The target was a Stage III sporulation protein AA AAA+ ATPase domain-containing protein.

Target sequence: MKLDSISIYDNVLEYICLELSRPLGKIQNKYKENIEEIRLRTGMPLNVYLKGGNYFVSLDGELSKNVEKALLVKPDYIHKTFQLISNYSIYAFQEEIKNGFITLKGGHRVGIGGKVLYGSGGIETIRNISSLNIRIAREKIGISNNIIQYIIDYNTSISKTSVLIPILC

Starting minibinder sequence: DDEDELIELARNMARNFQEYLETGDEEAAERLLEYYERFQRVYYGDEDLDIDYDFEDEEDFQNYLLFAYYLGKEFEREQQ

Folding the sequences together gives this model.
């Protein structure tokens, strides 16, 4: 069975803390099916990416180009959301953190911005996670997502690959 | 006290935003964001708080400057 675009979006919200997932869930269904990315940046307005560009999200789920009423992404929202995400990918965690992203069930990608501390036996802790960029996969893992992964490795030097520049998302 | 520091930070954010609007001086925009980061650290009591200023394009950059300005102005208004 194929999940419809709205169900795919709503499934992604389960990885996001309630303070953000509630406003994101109030977005009108016609927009939910076209949302490609949810951007969570500490201290910044909550925004989503659709065809037509970035839109800010208010507490009431309204999309706008006007930043004034946008919901502030507070530091603890990032922490809570990361905790939810980490519950689903614990044993692959260290390698994904080195690459700067985590893959969720369904092929969704979470880009991680922040500082990671390493110990002698690997990742000791994650400190100062400042951003989580969630890319929603709406088809079987598409060619663009795979190409983005290979391209991203080029500029960040996260892994050894000859594929170019990280996709700027 | 923290409230006095937050008010002064918000005022410095507004000052630098106005300078940026009037002159186009990118250094004023950078000072605004430095004050904003410090504002957030003081407000949340978290000296390790870090804001990722990785902007996609000029529009994204200007929207965040405007957002920081609005947040500071709302804080000042609430202190009255």
């Amino acid at each position: 069975m194929k999940l419809d675009s709205i169900s795919i979006y709503d499934n992604v919200l389960e990885y996001i803390c309630l303070e953000l997932s509630r406003p994101l869930g109030k977005i009108q269904n016609k927009y939910k099916e076209n949302i490609e990315e949810i951007r969570l940046r500490t201290g910044m307005p909550l925004n989503v990416y659709l065809k037509g560009g970035n839109y800010f999200v208010s507490l009431d789920g309204e999309l706008s180009k006007n930043v004034e009423k946008a919901l502030l992404v507070k530091p603890d929202y990032i922490h809570k959301t990361f905790q939810l995400i980490s519950n689903y990918s614990i044993y692959a965690f260290q390698e994904e953190i080195k690459n700067g992203f985590i893959t969720l069930k369904g092929g969704h990608r979470v880009g991680i911005g922040g500082k990671v501390l390493y110990g002698s036996g690997g990742i000791e802790t994650i400190r100062n996670i400042s951003s989580l960029n969630i890319r929603i996969a709406r088809e079987k893992i598409g060619i663009s997502n795979n190409i983005i992964q290979y391209i991203i490795d080029y500029n960040t030097s996260i892994s050894k690959t000859s594929v170019l520049i990280p996709i700027l998302c | 006290d923290d409230e006095d520091e937050l008010i002064e930070l918000a005022r410095n954010m507004a000052r630098n935003f106005q300078e940026y609007l009037e002159t186009g001086d990118e250094e004023a925009a950078e000072r605004l964001l430095e004050y904003y980061e410090r504002f957030q650290r003081v407000y949340y009591g978290d000296e390790d708080l870090d804001i990722d200023y990785d902007f996609e394009d000029e529009e994204d950059f200007q929207n965040y400057l405007l957002f920081a300005y609005y947040l500071g102005k709302e804080f000042e208004r609430e202190q009255q």

Every structure and binding outcome here was predicted by computer rather than measured.

## Mutant 1: E5->R, D60->E, Y64->V

The predicted binding outcome for E5->R, D60->E and Y64->V, compared with the starting design, was a large loss. Originally, binder D60 formed a salt bridge with target R41, binder Y64 rested on target M44, and binder E5 had no stable contact. The mutant could not be placed reliably, so its contacts offered no explanation. The starting design remained the current lead.

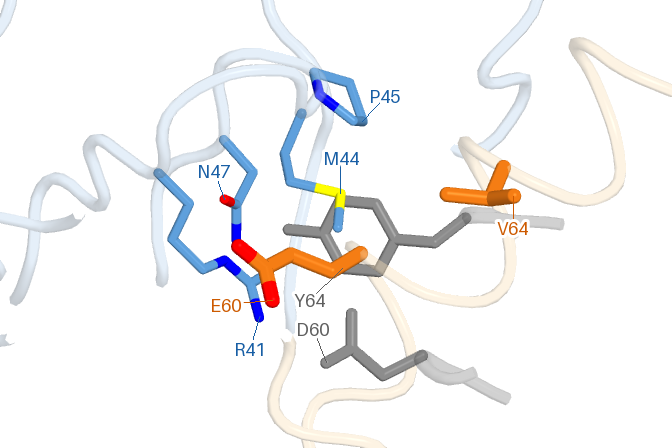
Y64->V and D60->E overlaid on the earlier pose, with old side chains in gray, new ones in orange, and target R41, M44, P45 and N47 in blue. Dashes in these pictures mark polar contacts in a single prediction; the description keeps to bonds found in a majority of the models.

## Mutant 2: D52->P

With D52->P introduced, predicted affinity rose. In the binder's loop between helices 2 and 3, D52 had only grazed target S130, whereas proline nestled against target R41, T42, S130 and S131. Its compact ring probably suited this patch while restraining the loop. Binder D50 also gained a salt bridge to target K115, and binder Y53 left target M44. This mutant became the current lead.

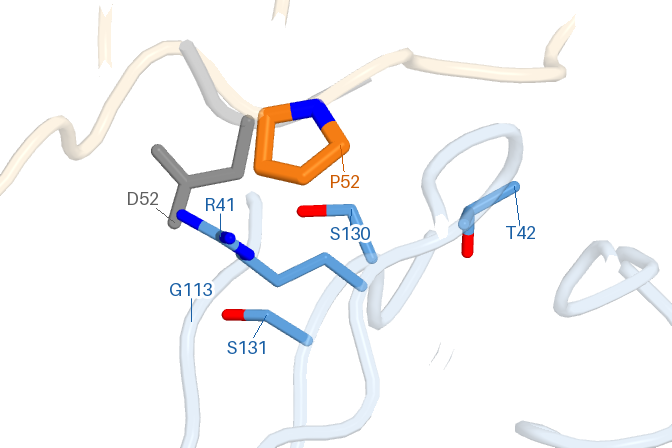
D52->P beside target R41, T42, S130 and S131.

## Mutant 3: L71->Q

The L71->Q mutant's predicted affinity sank far below the current lead's. Binder L71, on helix 3, had leaned on target L72, and with glutamine no dependable binding arrangement emerged. This version of the binder may have relied on that hydrophobic pairing, which a polar amide would replace poorly.

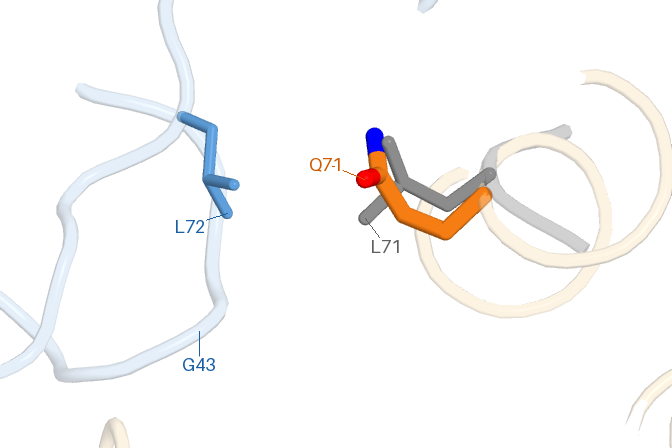
L71->Q overlaid on the earlier pose, near target G43 and L72.

## Mutant 4: L49->F, Y70->F

For L49->F with Y70->F, the computed result was a large loss in binding. In the binder's loop, F49 kept leucine's contact with target P75 and added target T42 and G43. On helix 3, F70 retained target E68 but lost target V67. The binder shifted, its D54 pairing with target R41 and its I51 leaving target T42. The bulkier loop residue may have displaced useful packing, though neither edit was tested alone.

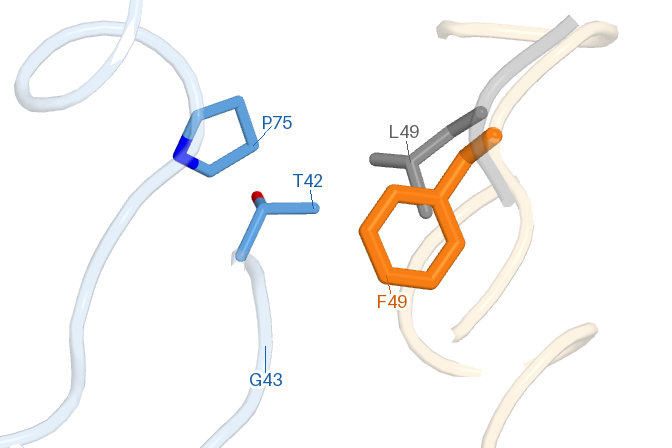
L49->F near target T42, G43 and P75, with the old binder overlaid on the new pose.

## Mutant 5: E56->S, Y64->L

With E56->S and Y64->L in place, modelled affinity fell sharply, and the binder's position became uncertain. Serine lacked the charge behind the salt bridge from binder loop residue E56 to target R39, while leucine replaced the ring lying on target M44. Either edit could have contributed.

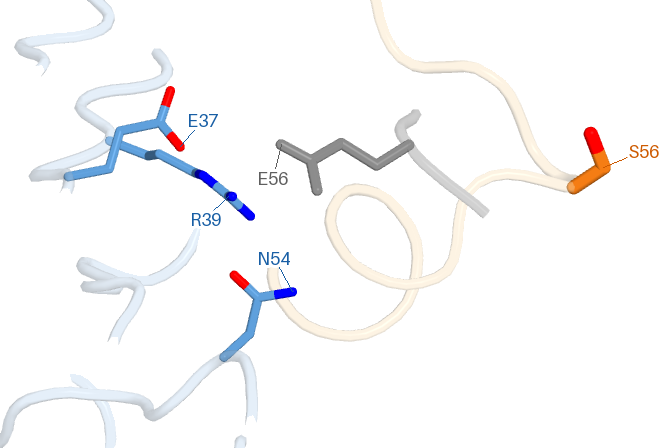
E56->S overlaid on the earlier pose, near target E37, R39 and N54.

## Mutant 6: E56->Y, Y64->R

The affinity of the E56->Y, Y64->R mutant was predicted to drop far below the current lead's. No trustworthy complex emerged. The binder again lost the acid that paired with target R39, and it now carried a positive charge where tyrosine had met hydrophobic target M44. Both were plausible liabilities.

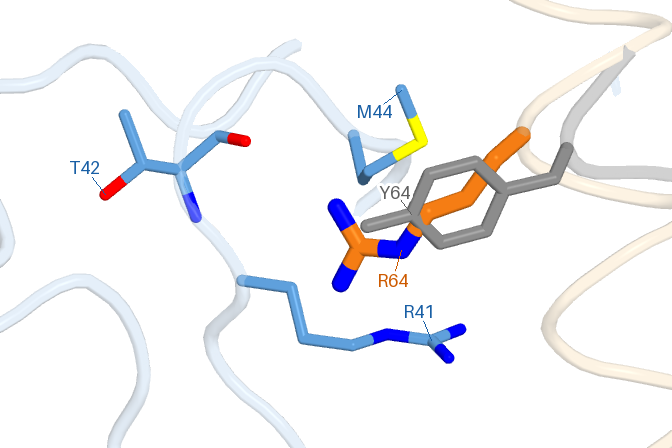
Y64->R overlaid on the earlier pose, near target R41, T42 and M44.

## Mutant 7: D48->N

Against the current lead, D48->N was a wash for predicted binding. Binder loop residue D48 had only brushed target N128, and after a shift in pose, N48 made a backbone hydrogen bond to it. The negative charge apparently mattered little here, and the edit was not kept.

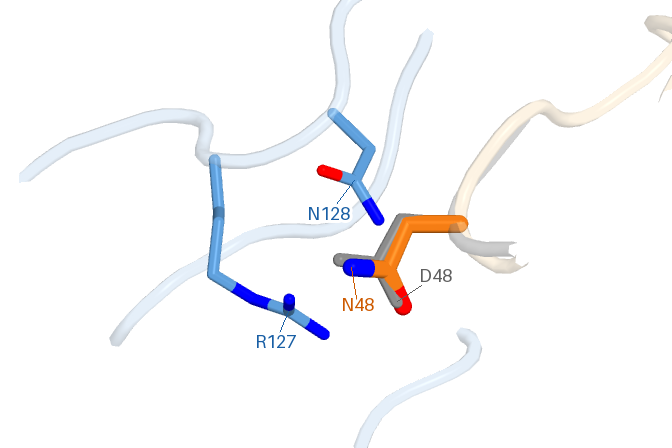
D48->N near target R127 and N128, with the old binder overlaid on the new pose.

## Mutant 8: Y43->L, P52->E

Once Y43->L and P52->E were introduced, expected affinity fell. Binder position 43, on helix 2, had no lasting target contact in either form. Binder E52 gave up proline's snug fit and merely skimmed target K115 and S130. The binder shifted and its Y53 reached target R41 and T42, but this apparently did not compensate. Losing proline was the more visible explanation, although L43 could have affected the fold.

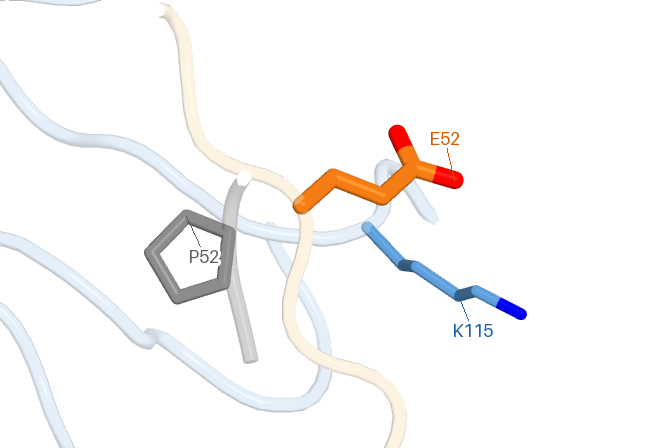
P52->E near target K115, with the old binder overlaid on the new pose.

## Mutant 9: Y44->R, E59->H

The Y44->R, E59->H mutant landed far below the current lead in computed affinity. Binder Y44, on helix 2, had lain against target P75, a favorable ring-on-ring pairing that arginine did not reproduce. Binder H59, at a previously unengaged helix 3 position, hydrogen-bonded to target E37 and Y49 and pressed against the latter. Those contacts belonged to a different pose, so they were not simply additions to the old interface.

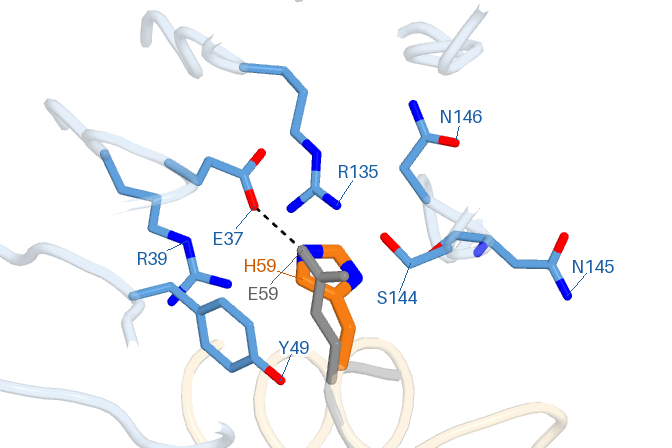
E59->H near target E37, R39 and Y49, with the old binder overlaid on the new pose.

## Mutant 10: P52->R, E56->D, N63->R

The modelled outcome for P52->R, E56->D and N63->R was a loss in binding. Binder R52 kept none of proline's contacts, while binder D56 preserved the salt bridge to target R39. On helix 3, R63 stayed on target F56 but lost target V67 and sat near the similarly charged target K65. The pose shifted, and binder D50 traded its bridge to target K115 for a backbone hydrogen bond to target S130. Lost packing and repulsion may both have hurt.

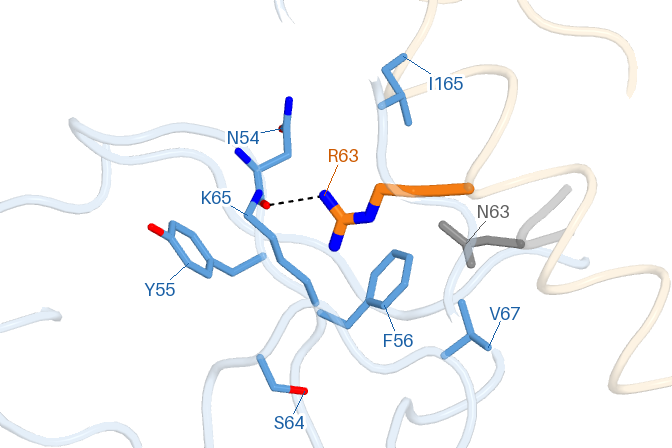
N63->R beside target F56, K65 and V67.

## Mutant 11: Y36->L, Y44->R

With Y36->L and Y44->R on helix 2, predicted affinity dropped steeply, and no reliable pose was found. Binder Y36 had covered target G43 and hydrogen-bonded to its backbone, a bond leucine's side chain cannot make. The ring facing target P75 was removed too, so the two tyrosines' contributions could not be separated.

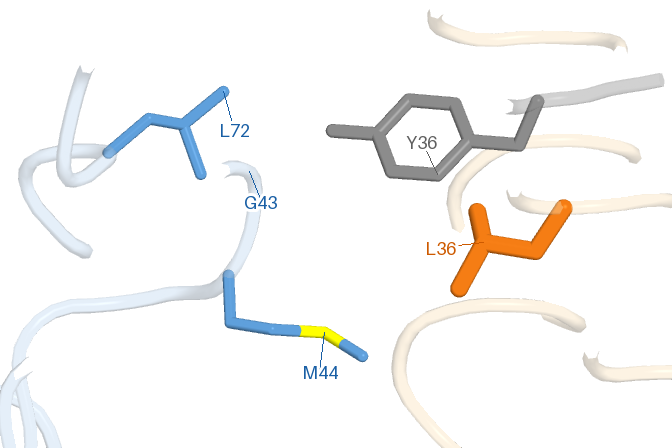
Y36->L near target G43, M44 and L72.

## Mutant 12: D48->P

The D48->P mutant's expected affinity sank well below the current lead's, a large drop. Like aspartate, proline hardly met target N128, but binder Y36 lost its packing against target G43, and binder I51 left target T42. Since asparagine had been tolerated, proline's backbone constraint was a likelier cause than the missing charge.

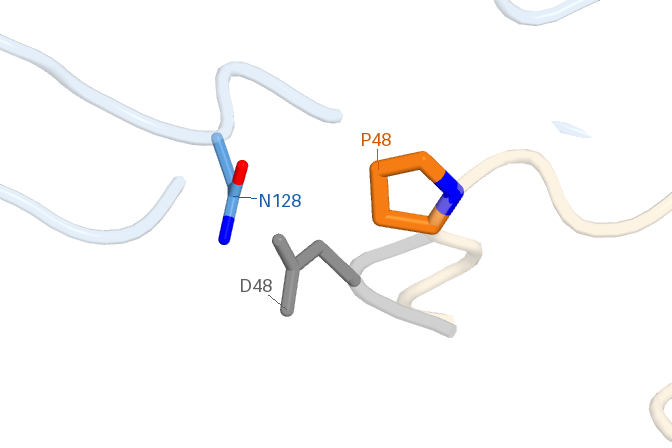
D48->P beside target N128.

## Mutant 13: I51->M, E59->P, Y64->F

Together, I51->M, E59->P and Y64->F produced a large predicted loss in binding. Binder I51 had contacted target T42 and binder Y64 target M44, but the mutant's placement was too uncertain for comparison. Although binder E59 had no steady target partner, proline there could have disturbed helix 3. No single edit could be blamed.

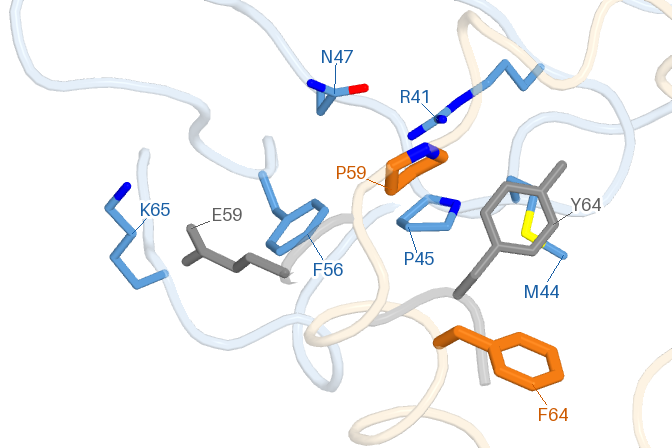
E59->P and Y64->F overlaid on the earlier pose, near target R41, M44, P45 and F56.

## Mutant 14: D50->E, D60->E, Y64->V

With D50->E, D60->E and Y64->V introduced, computed affinity rose. Binder E50 lost the salt bridge to target K115, binder E60 kept the one to target R41, and binder V64 touched target P45 as well as M44. The pose shifted, moving binder I51 from target T42 onto target G43 and M44. The smaller valine may have allowed a closer fit, though no edit was isolated.

This became the current lead. Two of its edits had also appeared in mutant 1, alongside E5->R and without P52, so their context evidently mattered.

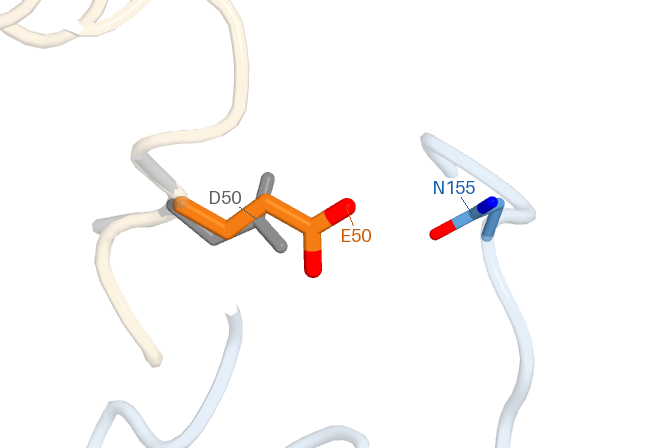
D50->E with target N155, with the old binder overlaid on the new pose.

## Mutant 15: D48->N, L49->I

The D48->N, L49->I mutant was predicted to bind less tightly than the current lead. Binder position 48 still only grazed target N128, while binder I49 kept target P75 but lost target T42. As the pose shifted, binder P52 left target S131 and binder N63 left target V67. Because D48->N had been neutral earlier, isoleucine's branching near the backbone was the likelier problem.

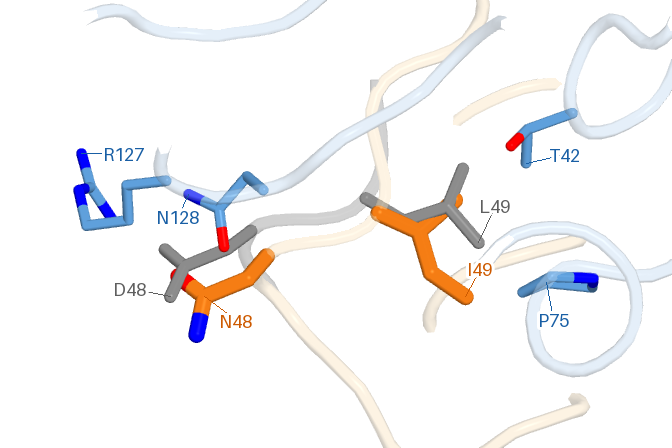
L49->I and D48->N near target T42, P75, R127 and N128.

## Mutant 16: E50->D, P52->D

For the reversions E50->D and P52->D, the predicted binding outcome was a heavy loss. Binder position 50 stayed marginal. Binder D52 touched and hydrogen-bonded to target S131 but surrendered proline's packing against target R41, T42 and S130. The binder shifted, and its Y44, I51 and Y70 lost contact with target K74, G43 and V67, respectively. This agreed with the benefit of proline isolated in mutant 2.

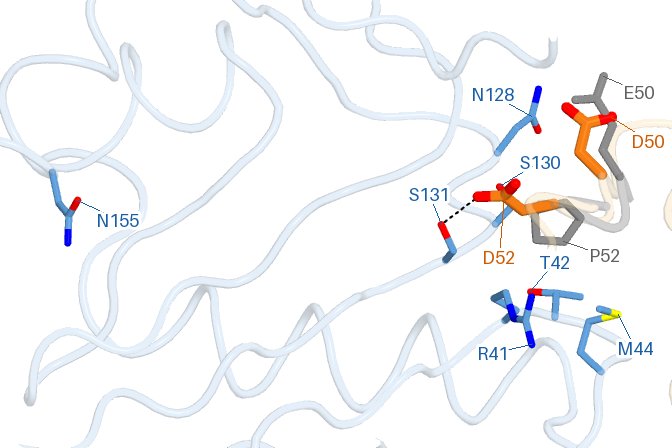
P52->D and E50->D near target R41, T42, S130 and S131.

## Mutant 17: Q40->F, L71->Q

With Q40->F and L71->Q in place, modelled affinity rose. Binder Q40, on helix 2, had scarcely reached target L72, whereas phenylalanine lay across target T42, G43 and P75. Binder Q71 only brushed target L72, and binder L49 left target T42. Since L71->Q alone had been very costly in an earlier lead, the new aromatic packing plausibly made the leucine dispensable, although the intervening edits may also have helped. Both edits were kept.

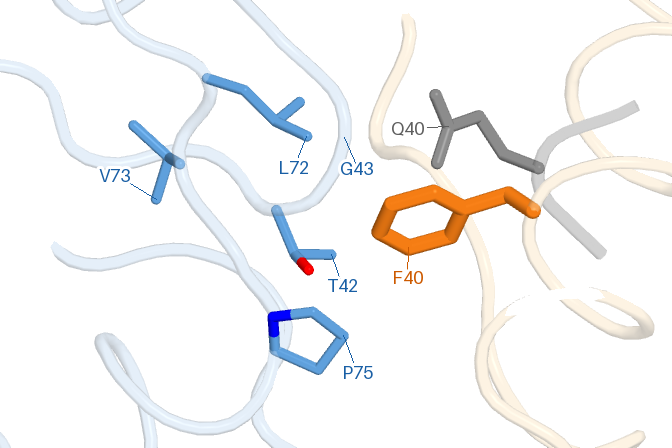
Q40->F beside target T42, G43, L72 and P75.

## What this target wants from a binder

Mutant 17 was the best design overall, with predicted binding far better than at the start. It carried Q40->F, D50->E, D52->P, D60->E, Y64->V and L71->Q.

Final sequence: DDEDELIELARNMARNFQEYLETGDEEAAERLLEYYERFFRVYYGDEDLEIPYDFEDEEEFQNVLLFAYYQGKEFEREQQ

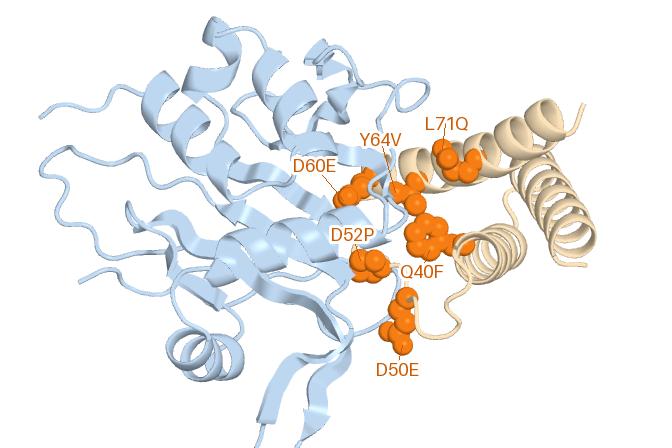
The final complex, with the target in pale blue, the binder in pale orange, and side chains changed from the start as orange spheres.

The predictions favored nonpolar packing around target T42 to P45 and P75. The binder supplied aromatic Y36, F40 and Y44 from helix 2, with Y36 also hydrogen-bonding to the target backbone, and aliphatic L49 and I51 from the loop. Proline at binder position 52, against target R41, T42 and S130, had the clearest individual support.

On helix 3, the favored design placed a compact V64 on target M44 and spread F67 across target M44, P45, V67, A70 and L72, while binder N63, L66 and Y70 gathered around target V67. Binder L66 and F67 were never edited, so their importance was inferred from contacts alone. Acidic side chains at binder positions 54, 56 and 60 complemented target R39 and R41.

The predictions disfavored proline at binder position 48, and glutamine at 71 when introduced alone. Mutants with a charged residue at 52, a reshaped side chain at 49, no acid at 56, or the tyrosines at 36 or 44 replaced also fared worse, though always alongside other edits.